# A minibinder against a Paenibacillus Tox-PL domain-containing protein

The binder covers a patch of the Paenibacillus Tox-PL domain-containing protein where a helix with small, largely nonpolar side chains lies among charged residues and loops. Binding is judged here from predicted structures, and neither the structures nor the outcomes are measured.

Target sequence: MHEKNPETIPDQNCTLCTIAGLHIPALTPYQVFEQTGYMDGPPHDSEAISAMLVTMKMSDGSYERFATLEEAERAMLQFGDNQKFCVGYASDQDVGHMVAAQKAMGGMYYYDFQNSTHAQLPTSTGYKFYVWPIYS

Starting binder, 88 residues: MRTLEFRRGDADVEVQWFPRSDRAIVFIETPDGLTVNIYRLRLRGGRAEIERALRFAKGRVVELTPEDLRRDPYARLVLRLYREWLSQ

Predicted complex (target, then binder):
């Protein structure tokens, strides 16, 4: 893995990329940085991420934390179809990552806007998952 | 969600009020930039309170202390809105 969240380059920051990609209309990570001033946010810096989403008018800042992917998915699946989320995950051994999530056709689908690829999230023990519902 | 917009001194202020999630968000735009205050509200013993408040400006999040909140006119505003909602 190459560095996925460098402190000085917005398009290499997973948080900025995910927020930018979920914004309507789509933004660049540089535009999100310009509006928030936030560059260095790991995916478990939940208060800062909430503040960024609020600033971008994408969320009321509320989130939930889960001990497993299964619990996080169960919660996200309670929302209506097409609901989008920011999902951050991290462990004591992994600084973590942030991806976009969407409920579709009874399942959860994840996209990594930093690396421009579909994502699969960890099922191993020790990870925590932070989930922000995003306005449609 | 409900919104209020007004001017206070040199600030253009927008309040986003989310009664179902007990949150109020105040956007404060001045010539110096944008500040966003996020208030978490609660009902304790029948009284509305601010449980926690954060200020976000220029990429920094700072938690507001009780002393900060006593000096904060937006805290008083959001408590008033919350009380009015609870009385409905």

The binder lays its β-strands across target A48, A51, V54 and T55, with salt bridges to target E47 and K57 on either side. Each candidate is made from, and compared with, the best design so far, called the reference.

## The central helix and its rim

Introducing F18P, L54Q and P66E lowers the binder's predicted affinity. In the reference, loop residue F18 rests on target D60 and Y135, strand residue L54 lies against target E47, and helical P66 makes no steady contact. The candidate has no reliable docked position, so contacts cannot identify the cause.

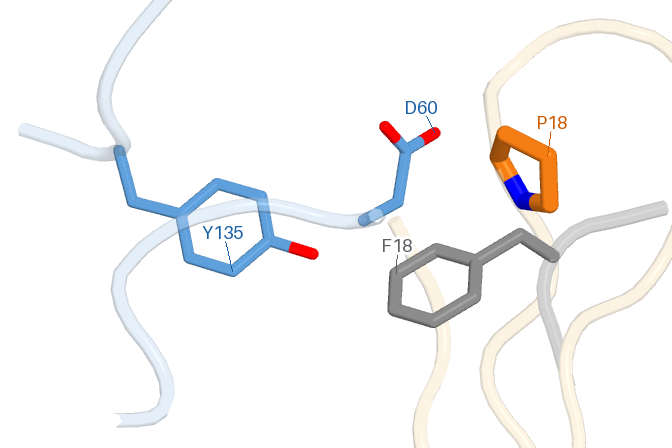
F18P, overlaid on the reference pose near target D60 and Y135, with the old side chain gray, the new one orange and target residues blue. Only one of the repeated predictions is pictured each time, with dashes for its possible hydrogen bonds; only those that persist from model to model count as bonds in the text.

With F27D and F56W applied, binding is presumably reduced, and the model finds no convincing complex. Binder F27 normally covers target V54, T55 and K57, while binder F56 meets target T36, Y38, A51 and T55. Aspartate would put a charge against nonpolar surface, and tryptophan may be too bulky.

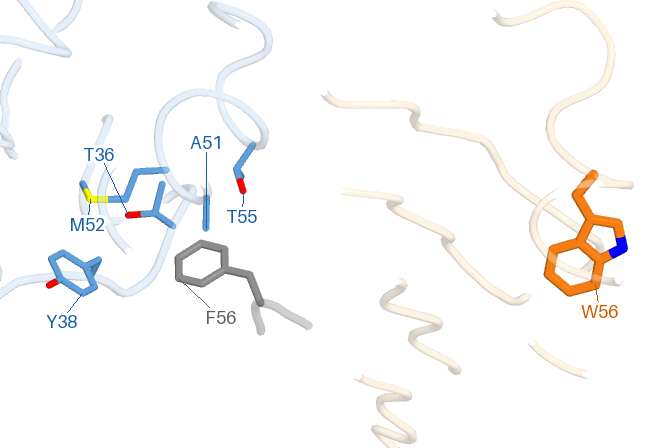
F56W, overlaid on the reference pose among target T36, Y38, A51, M52 and T55.

Our calculations indicate that F18Y, L54V and F56V disfavor complex formation. The binder's placement becomes uncertain. Tyrosine keeps the ring beside target D60 and Y135, but both valines shorten side chains facing the target helix, which may leave gaps near target E47 and A51.

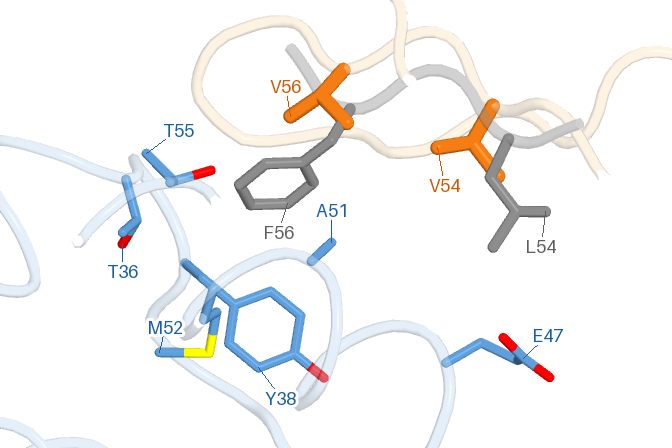
F56V and L54V, overlaid on the reference pose near target T36, Y38, E47, A51, M52 and T55.

With F18P and D32E, the binder is predicted to grip the target far better, and this candidate becomes the reference. Binder P18 lies against target D60 and Y135, as phenylalanine did, and loop position 32 has no steady contact before or after. The contacts do not explain the gain, although proline may stiffen its loop. Evidently F18P need not be harmful, despite the first candidate.

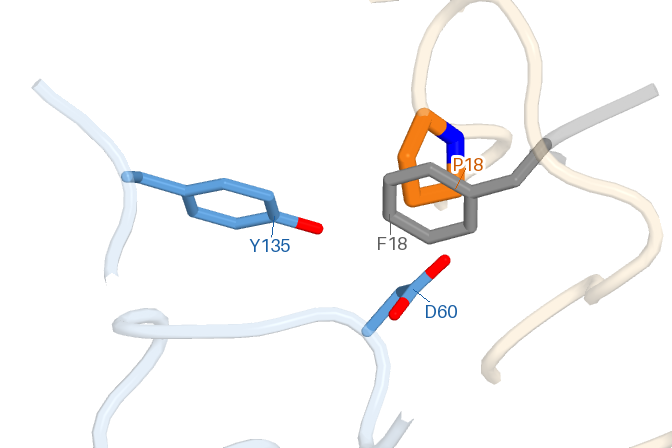
F18P beside target D60 and Y135.

## The loops and strands around target T36

Once S21A, K58H and G59L are introduced, the modelled interaction weakens sharply and no dependable pose remains. Alanine cannot make the hydrogen bond from binder S21 to target D60. Binder K58 only grazes target T36 and G37, but binder G59 forms a backbone-to-backbone hydrogen bond with T36. Leucine may crowd this close approach or resist a loop shape that glycine adopts easily.

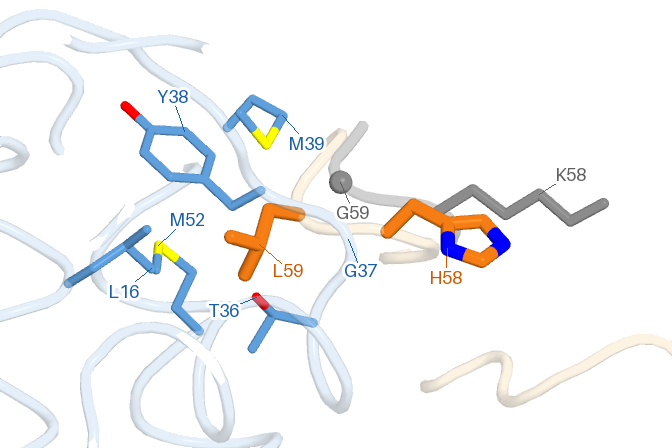
G59L and K58H, overlaid on the reference pose near target T36, G37, Y38 and M52.

Introducing E14G, L34N and F56K greatly lowers predicted affinity, leaving the complex unresolved. Glycine removes the salt bridge from binder E14 to target K57, while binder L34 has only a marginal contact with target T55 to lose. Lysine replaces the ring that sits on target T36, A51, M52 and T55, where a charge is probably costly.

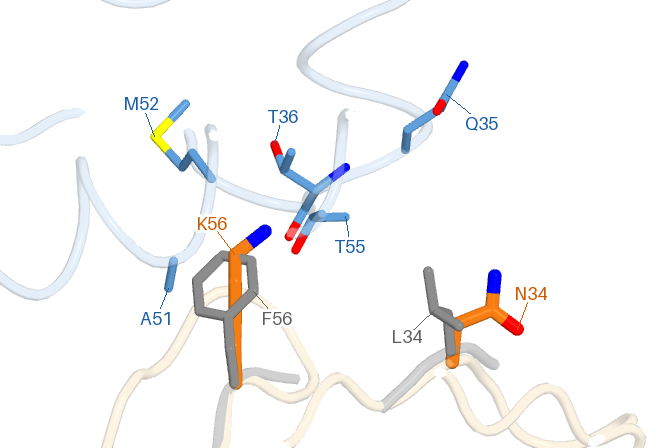
F56K and L34N, overlaid on the reference pose near target Q35, T36, A51, M52 and T55.

## The helix from target E47 to T55

With R7K, D22N and L54Q applied, binding is presumably much enhanced, and all three changes enter the reference. Binder positions 7 and 22 have no steady target contact in either form. Binder L54 only brushes target E47, whereas Q54 hydrogen-bonds to it. An amide suits a carboxylate better than leucine does, a plausible though unisolated source of the gain. Since F18P and L54Q now coexist, P66E becomes the likelier liability in the first candidate.

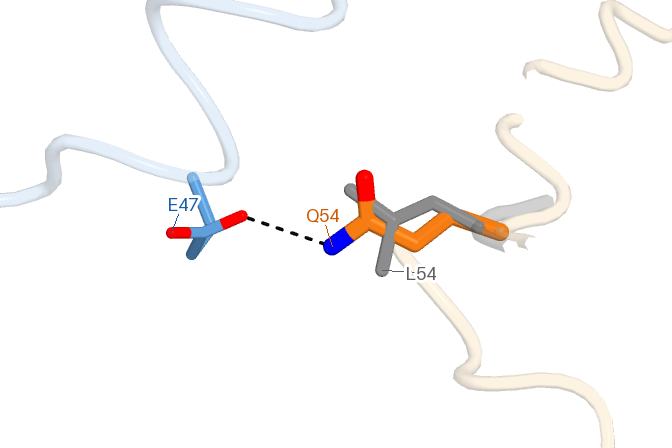
L54Q beside target E47.

Our calculations indicate that L34I and I38V strongly disfavor the complex. Binder I38 spans target A51 and V54, but valine, one carbon shorter, reaches only V54. Binder I34 keeps a faint contact with target Q35 and loses the one with T55. Elsewhere, binder S21 and V61 stop packing against target D60 and A48, respectively, suggesting that small losses of fit spread across the interface.

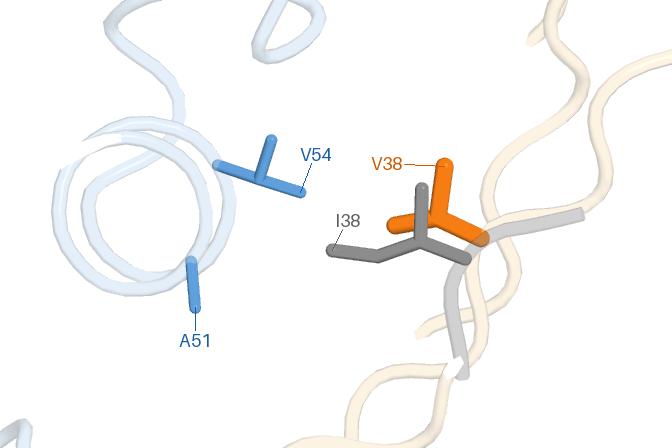
I38V beside target A51 and V54.

With S21T and I25T, the binder is expected to grip the target far worse, and it cannot be placed with confidence. Threonine retains the hydroxyl that binder S21 offers target D60, but its extra methyl may disturb the geometry. At binder position 25, it makes the strand's contact with target V54 smaller and more polar.

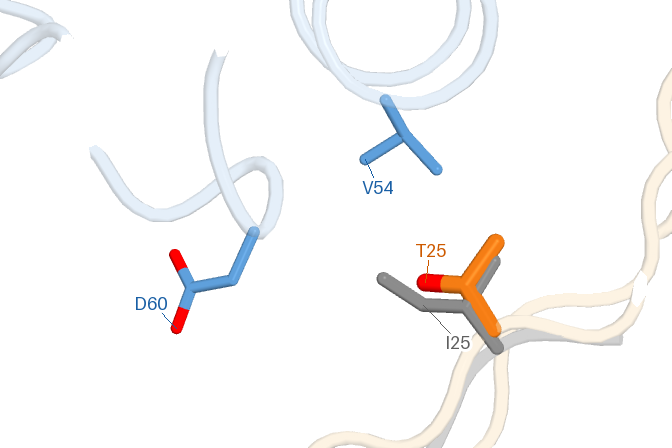
I25T, overlaid on the reference pose near target V54 and D60.

Once R52H, F56Y and V61Y are introduced, the predicted interaction weakens greatly, with no trustworthy pose. Histidine, shorter and mostly neutral, is unlikely to preserve the salt bridge from binder R52 to target E47. The tyrosines add a hydroxyl to the ring over target A51 and M52, and considerable bulk where binder V61 meets target A48.

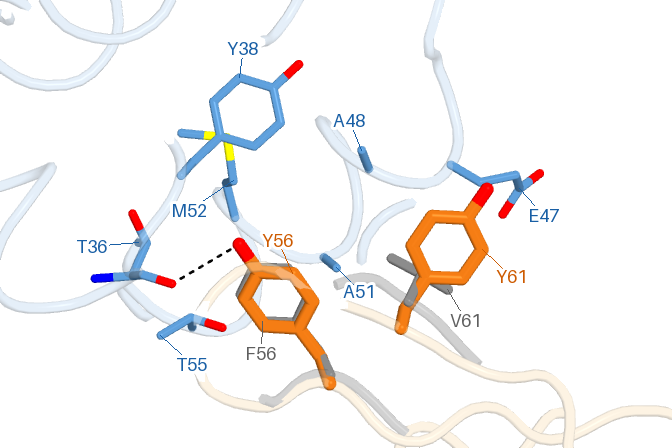
F56Y and V61Y near target T36, Y38, E47, A48, A51, M52 and T55.

Introducing M1L, I38V and R52K lowers computed affinity by a wide margin. Binder L1 loses methionine's contact with target Y135, and V38 again falls short of target A51. Binder K52 keeps its charge yet hardly reaches target E47, so arginine's length and broad tip probably matter. Binder F56 trades target T36 for V54, while binder P18 and S21 no longer pack against target D60.

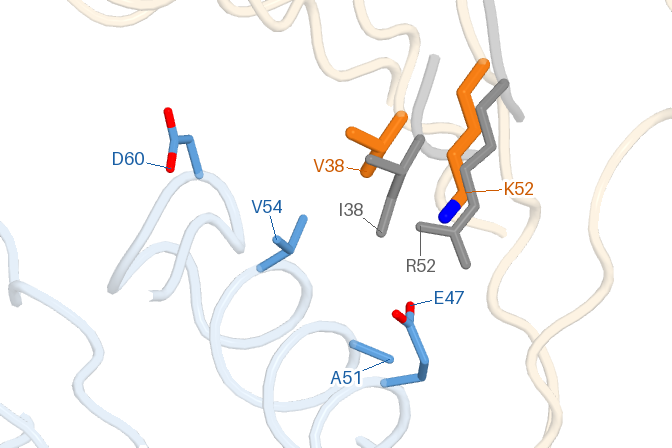
I38V and R52K near target E47, A51, V54 and D60.

## The surface around target T55

With V36F, I38M and G59L applied, binding is presumably much reduced, and no clear docking emerges. Phenylalanine may overfill the space between binder position 36 and target T55. Methionine replaces the branched side chain over target A51 and V54 with a flexible one, and leucine again threatens the backbone hydrogen bond to target T36.

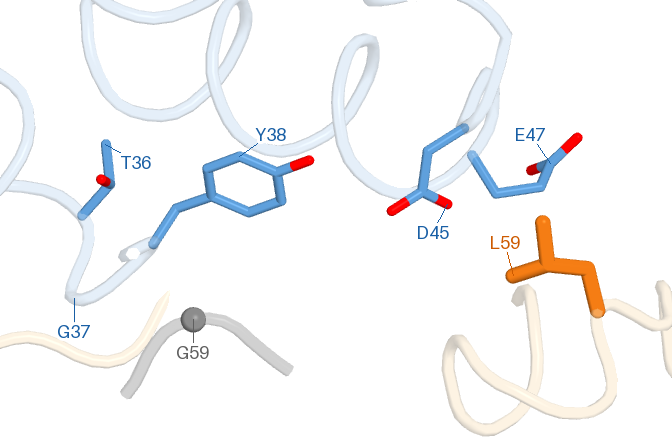
G59L, overlaid on the reference pose near target T36, G37, Y38, D45 and E47.

Our calculations indicate that M1L, F27N and L34I heavily disfavor complex formation. The pose is again uncertain. Asparagine, small and polar, probably cannot replace the ring of binder F27 against target T55 and K57. The other changes, near target Y135 and Q35, each appeared in an earlier unfavorable candidate and may share the blame.

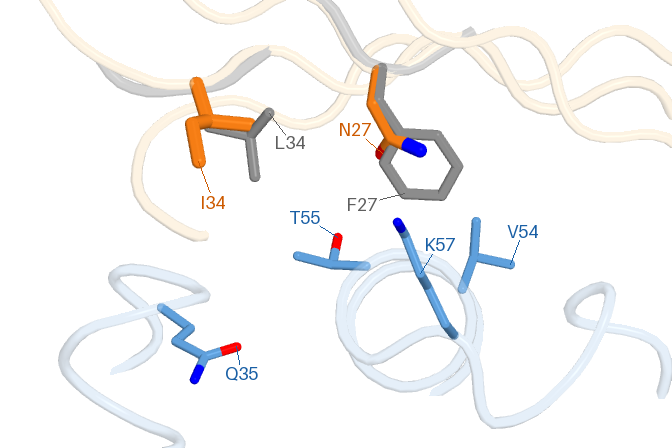
L34I and F27N, overlaid on the reference pose near target Q35, V54, T55 and K57.

## Binder position 61 and its neighbors

With A24M, V61L and D68E, the binder is predicted to grip the target better, and these changes are carried forward. Binder position 24, in a strand, and position 68, in a helix, make no steady target contact before or after. The longer L61 lies against target E47, where valine touched A48. It may help seat the glutamate that binder R52 and Q54 engage, though the other changes could contribute through the fold.

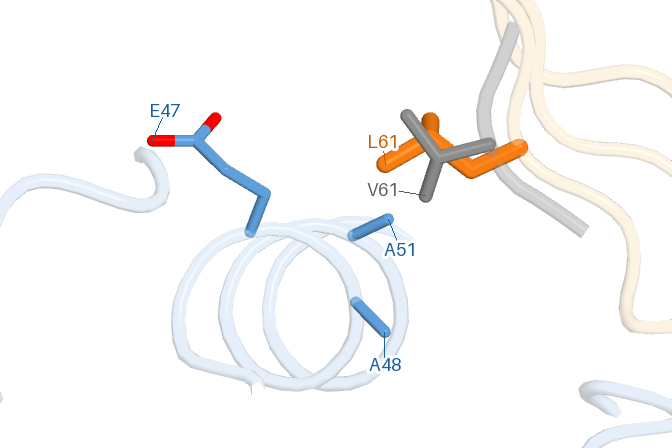
V61L beside target E47, A48 and A51.

Once F56Y and L61Y are introduced, the modelled interaction weakens markedly. Binder Y56 hydrogen-bonds to the backbone of target T36 and still packs on T36 and A51, but gives up target M52 and T55. Binder Y61 hydrogen-bonds to target D45 and lies against D45, E47 and A48. The new polar bonds apparently fail to repay the lost central packing.

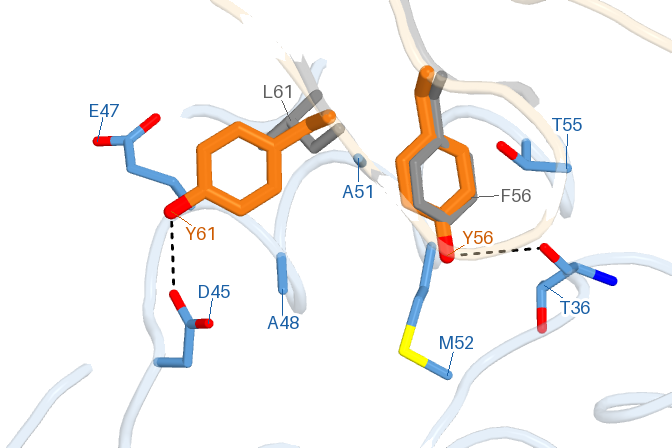
F56Y and L61Y among target T36, D45, E47, A48, A51, M52 and T55.

Introducing F27Y, R52S and L61M lowers predicted affinity. Binder Y27 gains a hydrogen bond to the backbone of target V54 but leaves T55. Binder S52 loses the salt bridge to target E47, against which M61 still packs. Binder I25 gains target D60, while binder I38 and F56 lose target A51 and M52, respectively. The missing charge pair and looser center probably outweigh the additions.

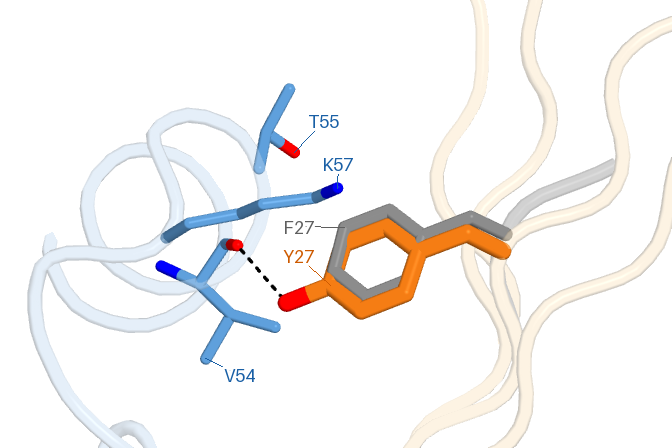
F27Y beside target V54, T55 and K57.

With R52Q, F56M and L61V applied, binding is presumably far weaker. Neutral Q52 of the binder has no steady contact with target E47, and binder V61 shifts from E47 to A51. Binder M56 retains target T36, A51 and M52 but not T55. Binder I25 picks up target D60, which seems poor compensation for releasing E47 and losing the ring.

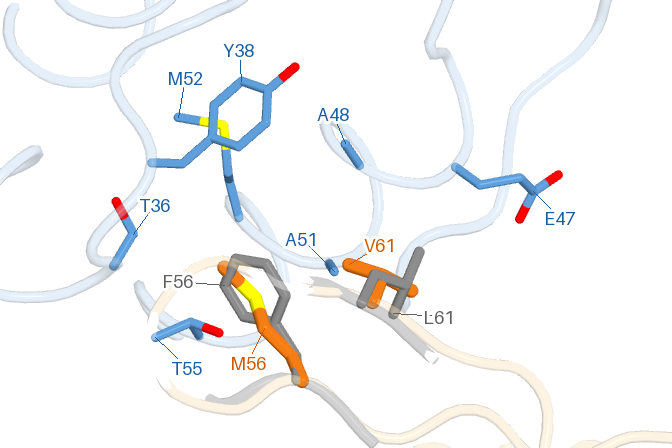
F56M and L61V among target T36, Y38, E47, A48, A51, M52 and T55.

## The complete interface

The best design carries R7K, F18P, D22N, A24M, D32E, L54Q, V61L and D68E. It is predicted to bind far better than the starting binder, with a confidently modelled interface.

Final binder: MRTLEFKRGDADVEVQWPPRSNRMIVFIETPEGLTVNIYRLRLRGGRAEIERAQRFAKGRLVELTPEELRRDPYARLVLRLYREWLSQ

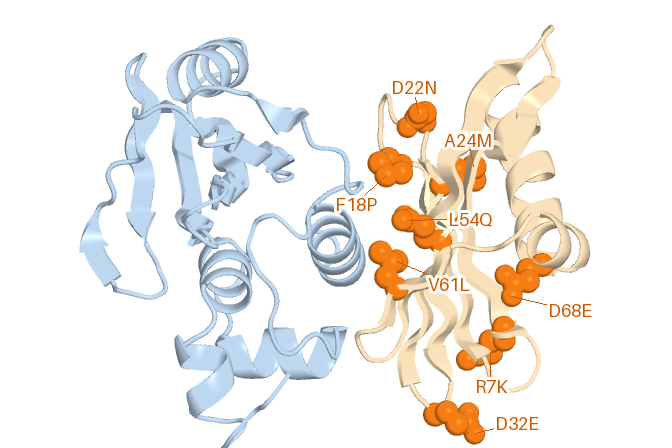
The final complex, with the target pale blue, the binder pale orange and side chains that differ from the start as orange spheres.

Because changes always came in groups, each preference is an inference. The predictions favor a closely fitted nonpolar center, with binder F27, F56, I25, V36 and I38 covering target A51, M52, V54 and T55. Around target E47, they favor binder R52 for a salt bridge, Q54 for a hydrogen bond and L61 for packing. At the rim, they favor binder E14 opposite target K57, S21 and P18 at target D60, M1 at target Y135, and G59 beside the backbone of target T36.

The predictions argue against shortening binder I38, adding a side chain at G59, or replacing R52, even with lysine. Every candidate that replaces F27 or F56 also fares worse, including those in which tyrosine adds a hydrogen bond. New polar contacts appear most useful where they meet a charged target residue and leave the central packing intact.